# Exploring a nanobody interface with FlgA

The target is flagella basal body P-ring formation protein FlgA, from Rhodobacterales.

Target sequence: MQRLVLLCLAAFLAAPPARAGTVVPARPIRGQSILTAGDLTLSDADTPGALSSIEEAVGKEAKVTLYTGRPILVNQIGEPALVERNQLVRMTYADGRLSITAEGRALDRAGVGEEVRVMNLTSRQVVTGQVTPRGGVMVAR

Starting nanobody, numbered sequentially rather than by an antibody scheme: DVQLQESGGGLVQAGGSLRLSCAASGSVSDFLLMGWWRQAPGKEREFVARIHGGENTFLADSVKGRFTISIDSAENTLALQMNRLKPEDTAVYYCFAYDGTAYWGQGTQVTVSS

All structures and outcomes here come from computation, not from measurements of binding.

## 1. N56R

What happens when arginine replaces N56 in the binder's CDR2?

Result: The mutant ranks worse than the starting design, which remains the current lead. N56 hydrogen-bonds to the backbone of target R134. Arginine may be too long to keep that bond, though the mutant has no reliable pose to confirm this.

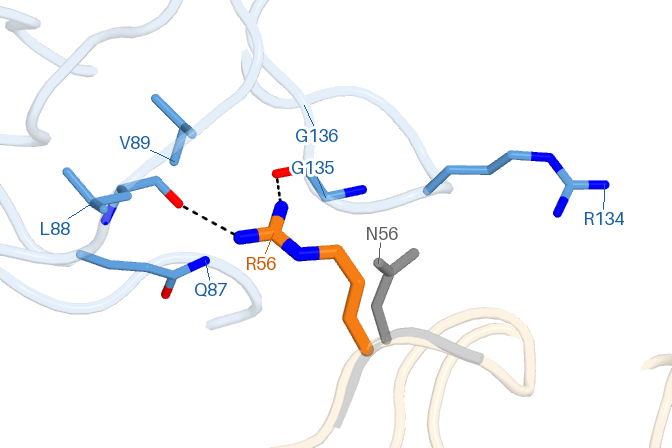
N56R near target Q87, R134 and G135, with the old side chain gray, the new one orange and target residues blue. Throughout, dashed lines are the polar contacts of just the one model drawn; the text follows the consensus of the predictions, so the two can differ.

## 2. R50V

Can valine stand in for R50 in CDR2?

Result: The predicted loss is large. R50 lies against target E84, forms a salt bridge with it and hydrogen-bonds to the backbone of target A81. The mutant's placement is uncertain, but valine's short hydrocarbon side chain can supply neither polar interaction.

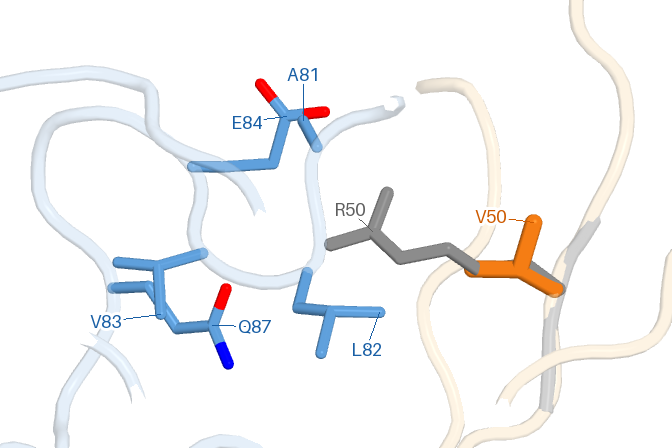
R50V laid onto the earlier design's pose, beside target A81 and E84.

## 3. F58Y

What does adding a hydroxyl to F58 in CDR2 do?

Result: The ranking is essentially unchanged, and the current lead keeps phenylalanine. Both rings rest against target E84, and the hydroxyl gains no evident partner.

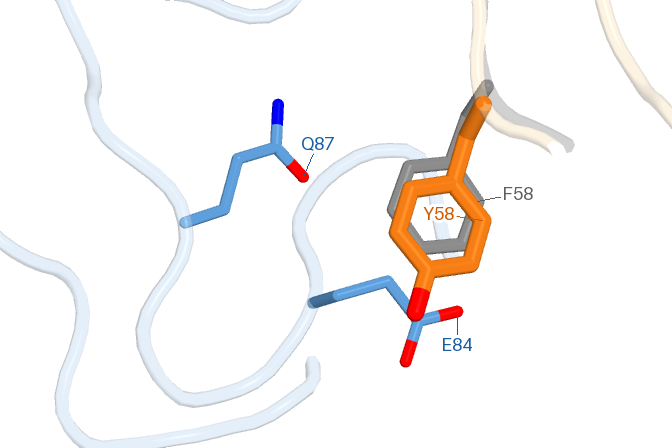
F58Y beside target E84 and Q87.

## 4. H52Y

How does tyrosine fare in place of H52 in CDR2?

Result: The modelled interaction gets much weaker. H52 touches target L82 and hydrogen-bonds to the backbone of target R134. No dependable pose emerges with tyrosine, whose larger ring may not fit so near the target's main chain.

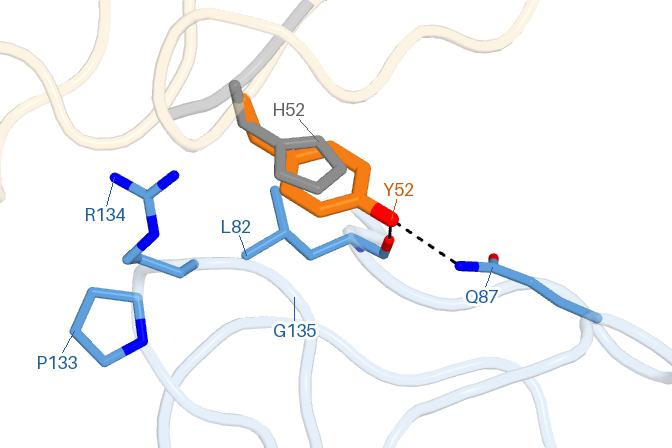
H52Y near target L82, P133 and R134.

## 5. F96S

What if F96 in CDR3 becomes serine?

Result: This mutant ranks far worse. F96 joins the binder's framework residues W37 and W104 around target I34. A small polar serine probably leaves this hydrophobic cluster incomplete, although the mutant cannot be placed with confidence.

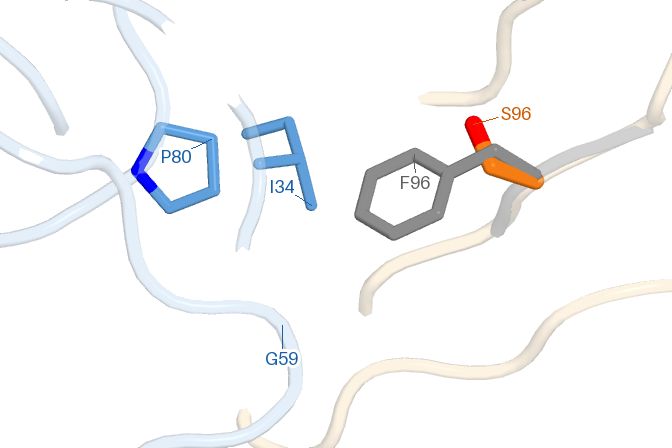
F96S overlaid on the earlier design's pose, with target I34, G59 and P80.

## 6. L33F

Does an aromatic ring suit position 33 in CDR1?

Result: The predicted effect is negative. Binder L33 makes a hydrophobic contact with target L82. Phenylalanine is also hydrophobic, so its bulk or shape may be the problem, but the mutant's pose is too uncertain to tell.

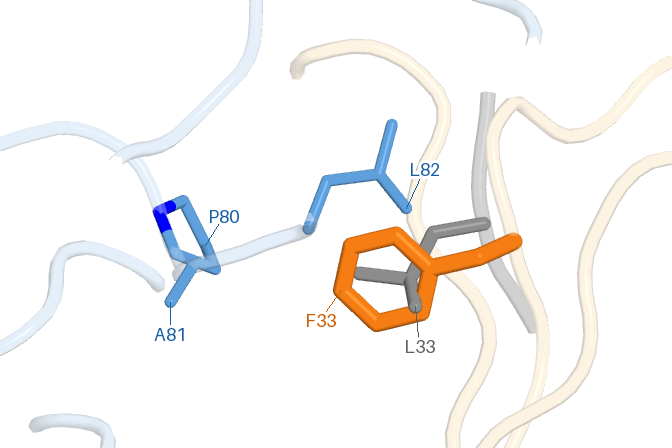
L33F beside target P80, A81 and L82.

## 7. R50K

What comes of exchanging the binder's R50 for lysine?

Result: The mutant ranks better and becomes the current lead. K50 keeps the packing and salt bridge with target E84, along with the hydrogen bond to the target A81 backbone. It also sits near the like charge of target R109, and binder E44 loses its hydrogen bond to the target R30 backbone. These contacts do not explain the gain.

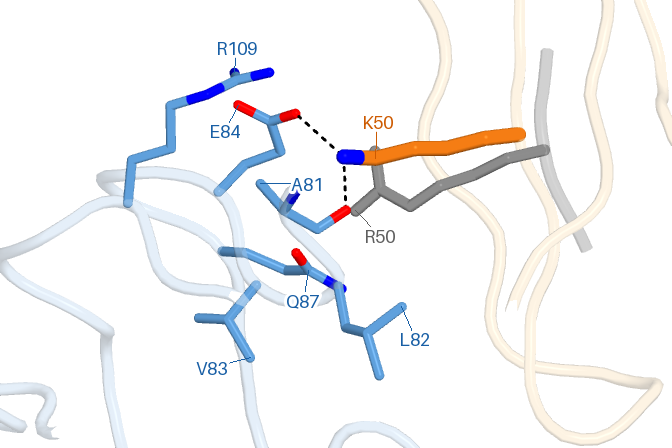
R50K among target A81, E84 and R109.

## 8. K50L

Can leucine take over from the newly adopted K50?

Result: The predicted effect is strongly negative, and no trustworthy pose is found. Leucine offers hydrocarbon bulk without lysine's charged tip, so it can neither pair with target E84 nor donate a hydrogen bond to target A81.

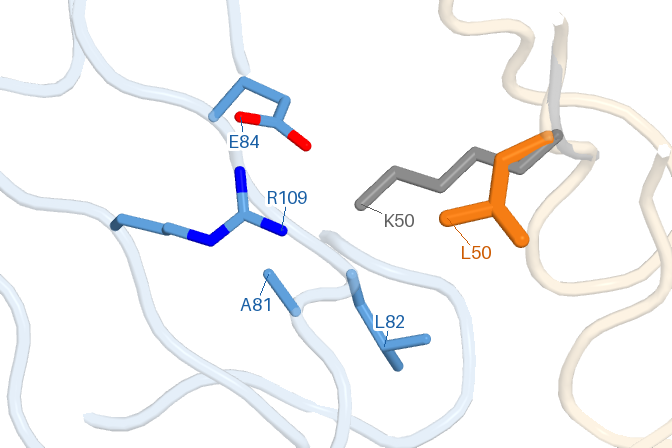
K50L placed on the earlier design's pose, near target A81, E84 and R109.

## 9. K50N

How does a neutral, polar asparagine do at the same position?

Result: It ranks far worse, so K50 stays. The mutant's geometry is unresolved, but asparagine is uncharged and probably too short to span target A81 and E84. The substitutions at this position suggest a need for both reach and positive charge.

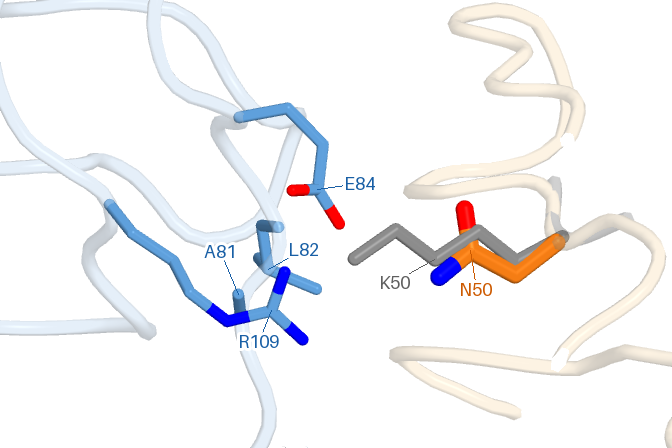
K50N laid onto the earlier design's pose, with target A81, E84 and R109.

## 10. H52N

What happens with asparagine in place of the binder's H52?

Result: A large predicted gain makes R50K/H52N the current lead. In the R50K design, H52 hydrogen-bonds to the backbones of target L82 and R134 and touches target L82 and G135. N52 keeps only the L82 bond and packing, while binder G54 gains a main-chain hydrogen bond to the target R134 backbone. The smaller side chain may let CDR2 settle against the target, which would also fit the loss with bulky tyrosine.

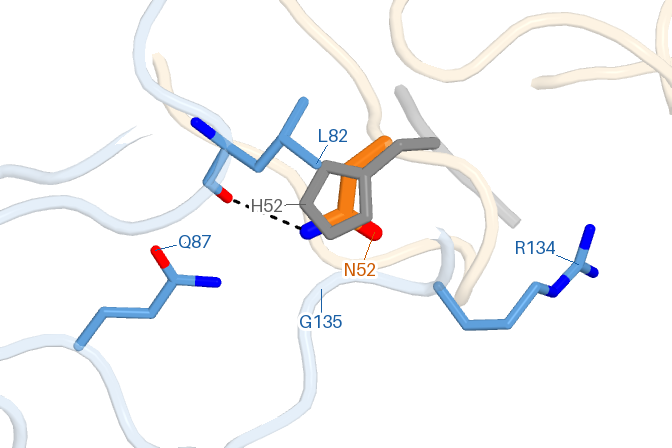
H52N beside target L82, R134 and G135.

## 11. L33G

What follows from removing the side chain of L33 in CDR1?

Result: The modelled interaction becomes much weaker. Leucine's contact with target L82 disappears, and glycine finds no lasting partner. Binder N52 gains a hydrogen bond to the target A81 backbone, but binder G54 loses its bond to target R134, and binder Y98 loses its bond to target K60 and its packing against target E79. Since phenylalanine also ranks worse, a medium-sized hydrophobic residue seems to fit here.

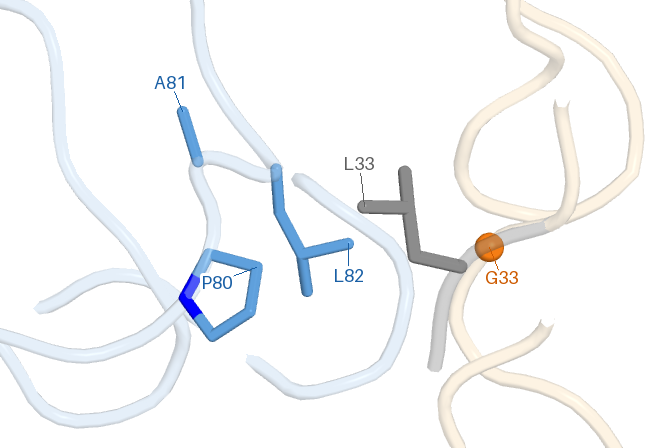
L33G near target P80, A81 and L82.

## 12. Y98H

Can histidine serve in place of Y98 in CDR3?

Result: The substitution brings a large predicted loss. Y98 hydrogen-bonds to target K60 and E79 and lies against target E79 and P80. Histidine keeps only the P80 contact, probably because it lacks tyrosine's reach. Binder E44 and W104 gain packing against target R30 and T36 respectively, but binder L33 leaves target L82 and the binder's G54 backbone bond disappears.

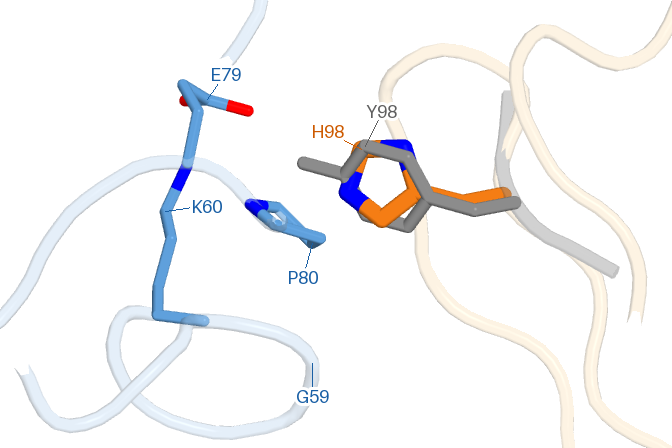
Y98H with target K60, E79 and P80.

## 13. F58L

How does leucine compare with the binder's F58?

Result: The mutant ranks worse. L58 still touches target E84, but binder N52 no longer packs against target L82. Given that tyrosine is tolerated, a flat aromatic ring may support this part of CDR2 better than a branched chain.

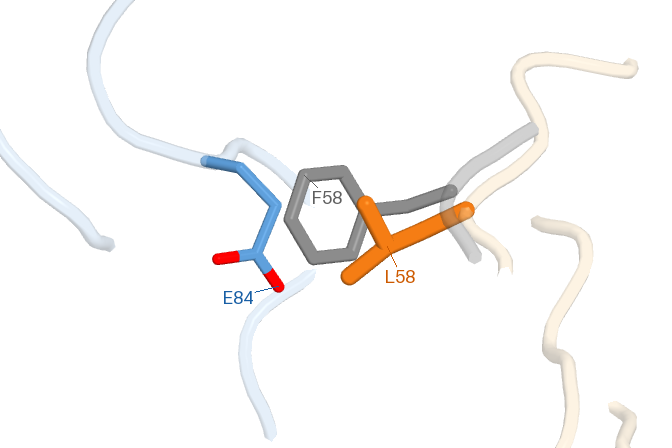
F58L beside target E84.

## 14. F96P

What does proline do at position 96 in CDR3?

Result: It ranks far worse. Phenylalanine's contact with target I34 is lost, proline makes no consistent contact, and the binder shifts. Its framework residues W37 and R45 gain hydrogen bonds to the backbones of target Q32 and I34 respectively, and its E44 meets target P28. However, the binder's G54 backbone bond breaks, and its Y98 loses the bond to target K60 and the packing against target E79. As with serine, the missing ring is a plausible cause.

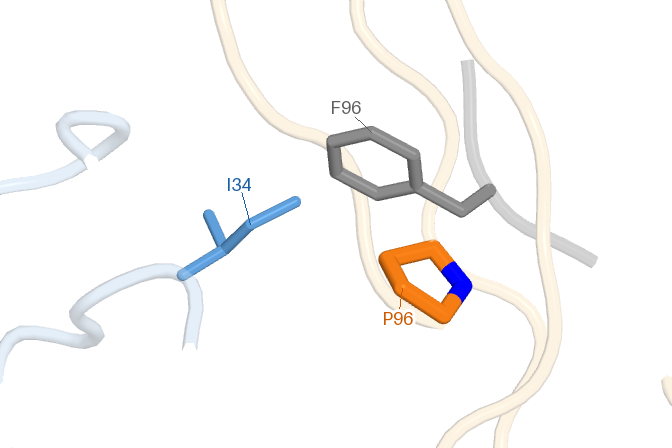
F96P next to target I34.

## 15. F58R

What if the binder's F58 becomes a positively charged arginine?

Result: The modelled interaction weakens sharply. R58 keeps the contact with target E84 and adds a salt bridge to it, yet binder L33 parts from target L82 and binder G54 loses its bond to target R134. Binder K50 already pairs with E84, so another charge may offer little in exchange for the ring.

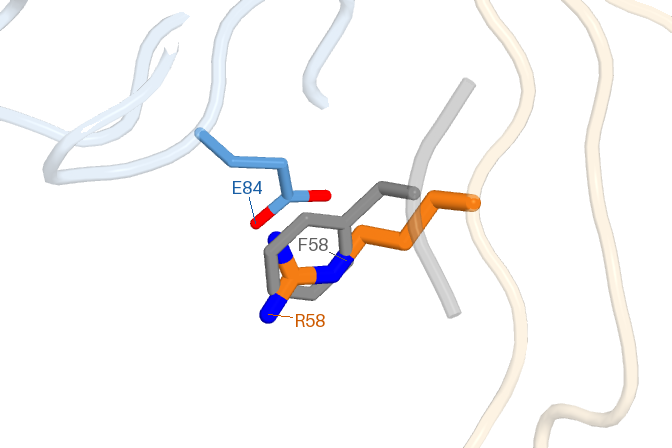
F58R alongside target E84.

## 16. Y98G

How does the binder respond when its Y98 becomes glycine?

Result: The predicted loss is large, with no convincing pose. Glycine has neither a ring to lay against target P80 nor a hydroxyl for target K60 and E79. Together with the histidine mutant, this suggests that the full tyrosine side chain matters.

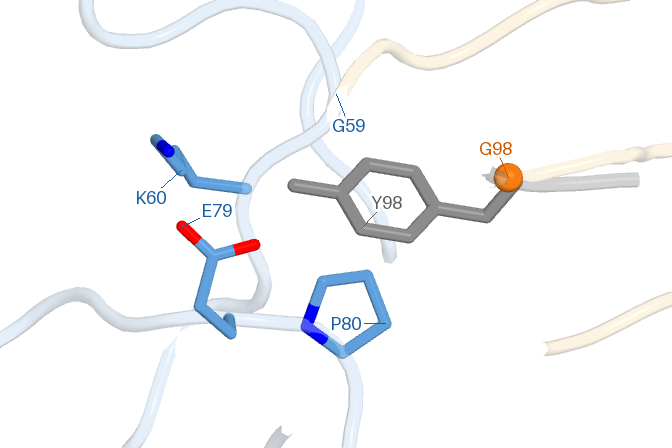
Y98G near target K60, E79 and P80.

## 17. G100F

What does phenylalanine do in place of G100 in CDR3?

Result: The predicted effect is negative, and glycine stays. G100 only grazes target K60. F100 reaches target V112, but binder Y98 loses its packing against target E79, so the new hydrophobic contact may come at the expense of a more useful one.

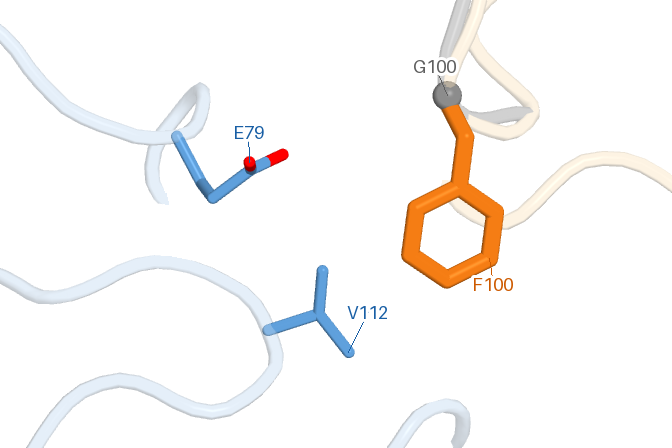
G100F with target E79 and V112.

## What does FlgA want from a binder?

The best design overall is R50K/H52N, which ranks far better than the start and has a confidently predicted interface.

Final sequence: DVQLQESGGGLVQAGGSLRLSCAASGSVSDFLLMGWWRQAPGKEREFVAKINGGENTFLADSVKGRFTISIDSAENTLALQMNRLKPEDTAVYYCFAYDGTAYWGQGTQVTVSS

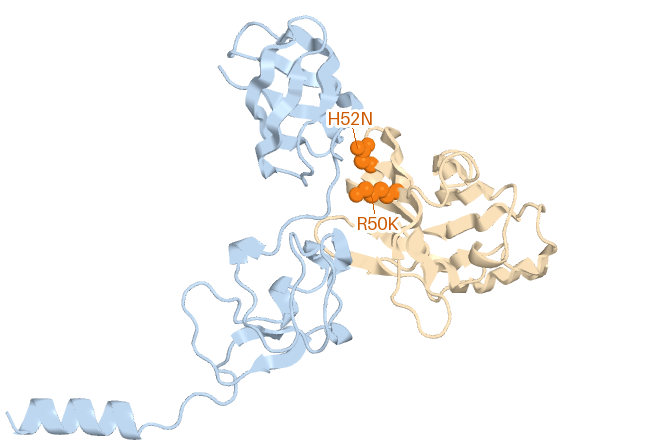
The whole final complex, with the target pale blue, the binder pale orange and the R50K/H52N side chains as orange spheres.

In CDR2, the predictions favor a long, positive side chain at 50, preferably lysine, to engage target E84 and the A81 backbone. They favor a compact, polar asparagine at 52 against target L82, with binder G53 and G54 hydrogen-bonding through their backbones to target R134. At 58 they favor an aromatic ring against target E84.

Elsewhere, they favor leucine at 33 against target L82, phenylalanine at 96 against target I34, and tyrosine at 98 for target K60, E79 and P80. Binder L32, W37, E44, A102 and W104 also line the interface, but their preferences are untested.

The predictions argue against short, neutral residues at 50, larger rings at 33 or 52, smaller side chains at 33, 96 or 98, and arginine at 56. An added salt bridge or hydrophobic contact, as in F58R or G100F, can still accompany a predicted loss when established contacts give way.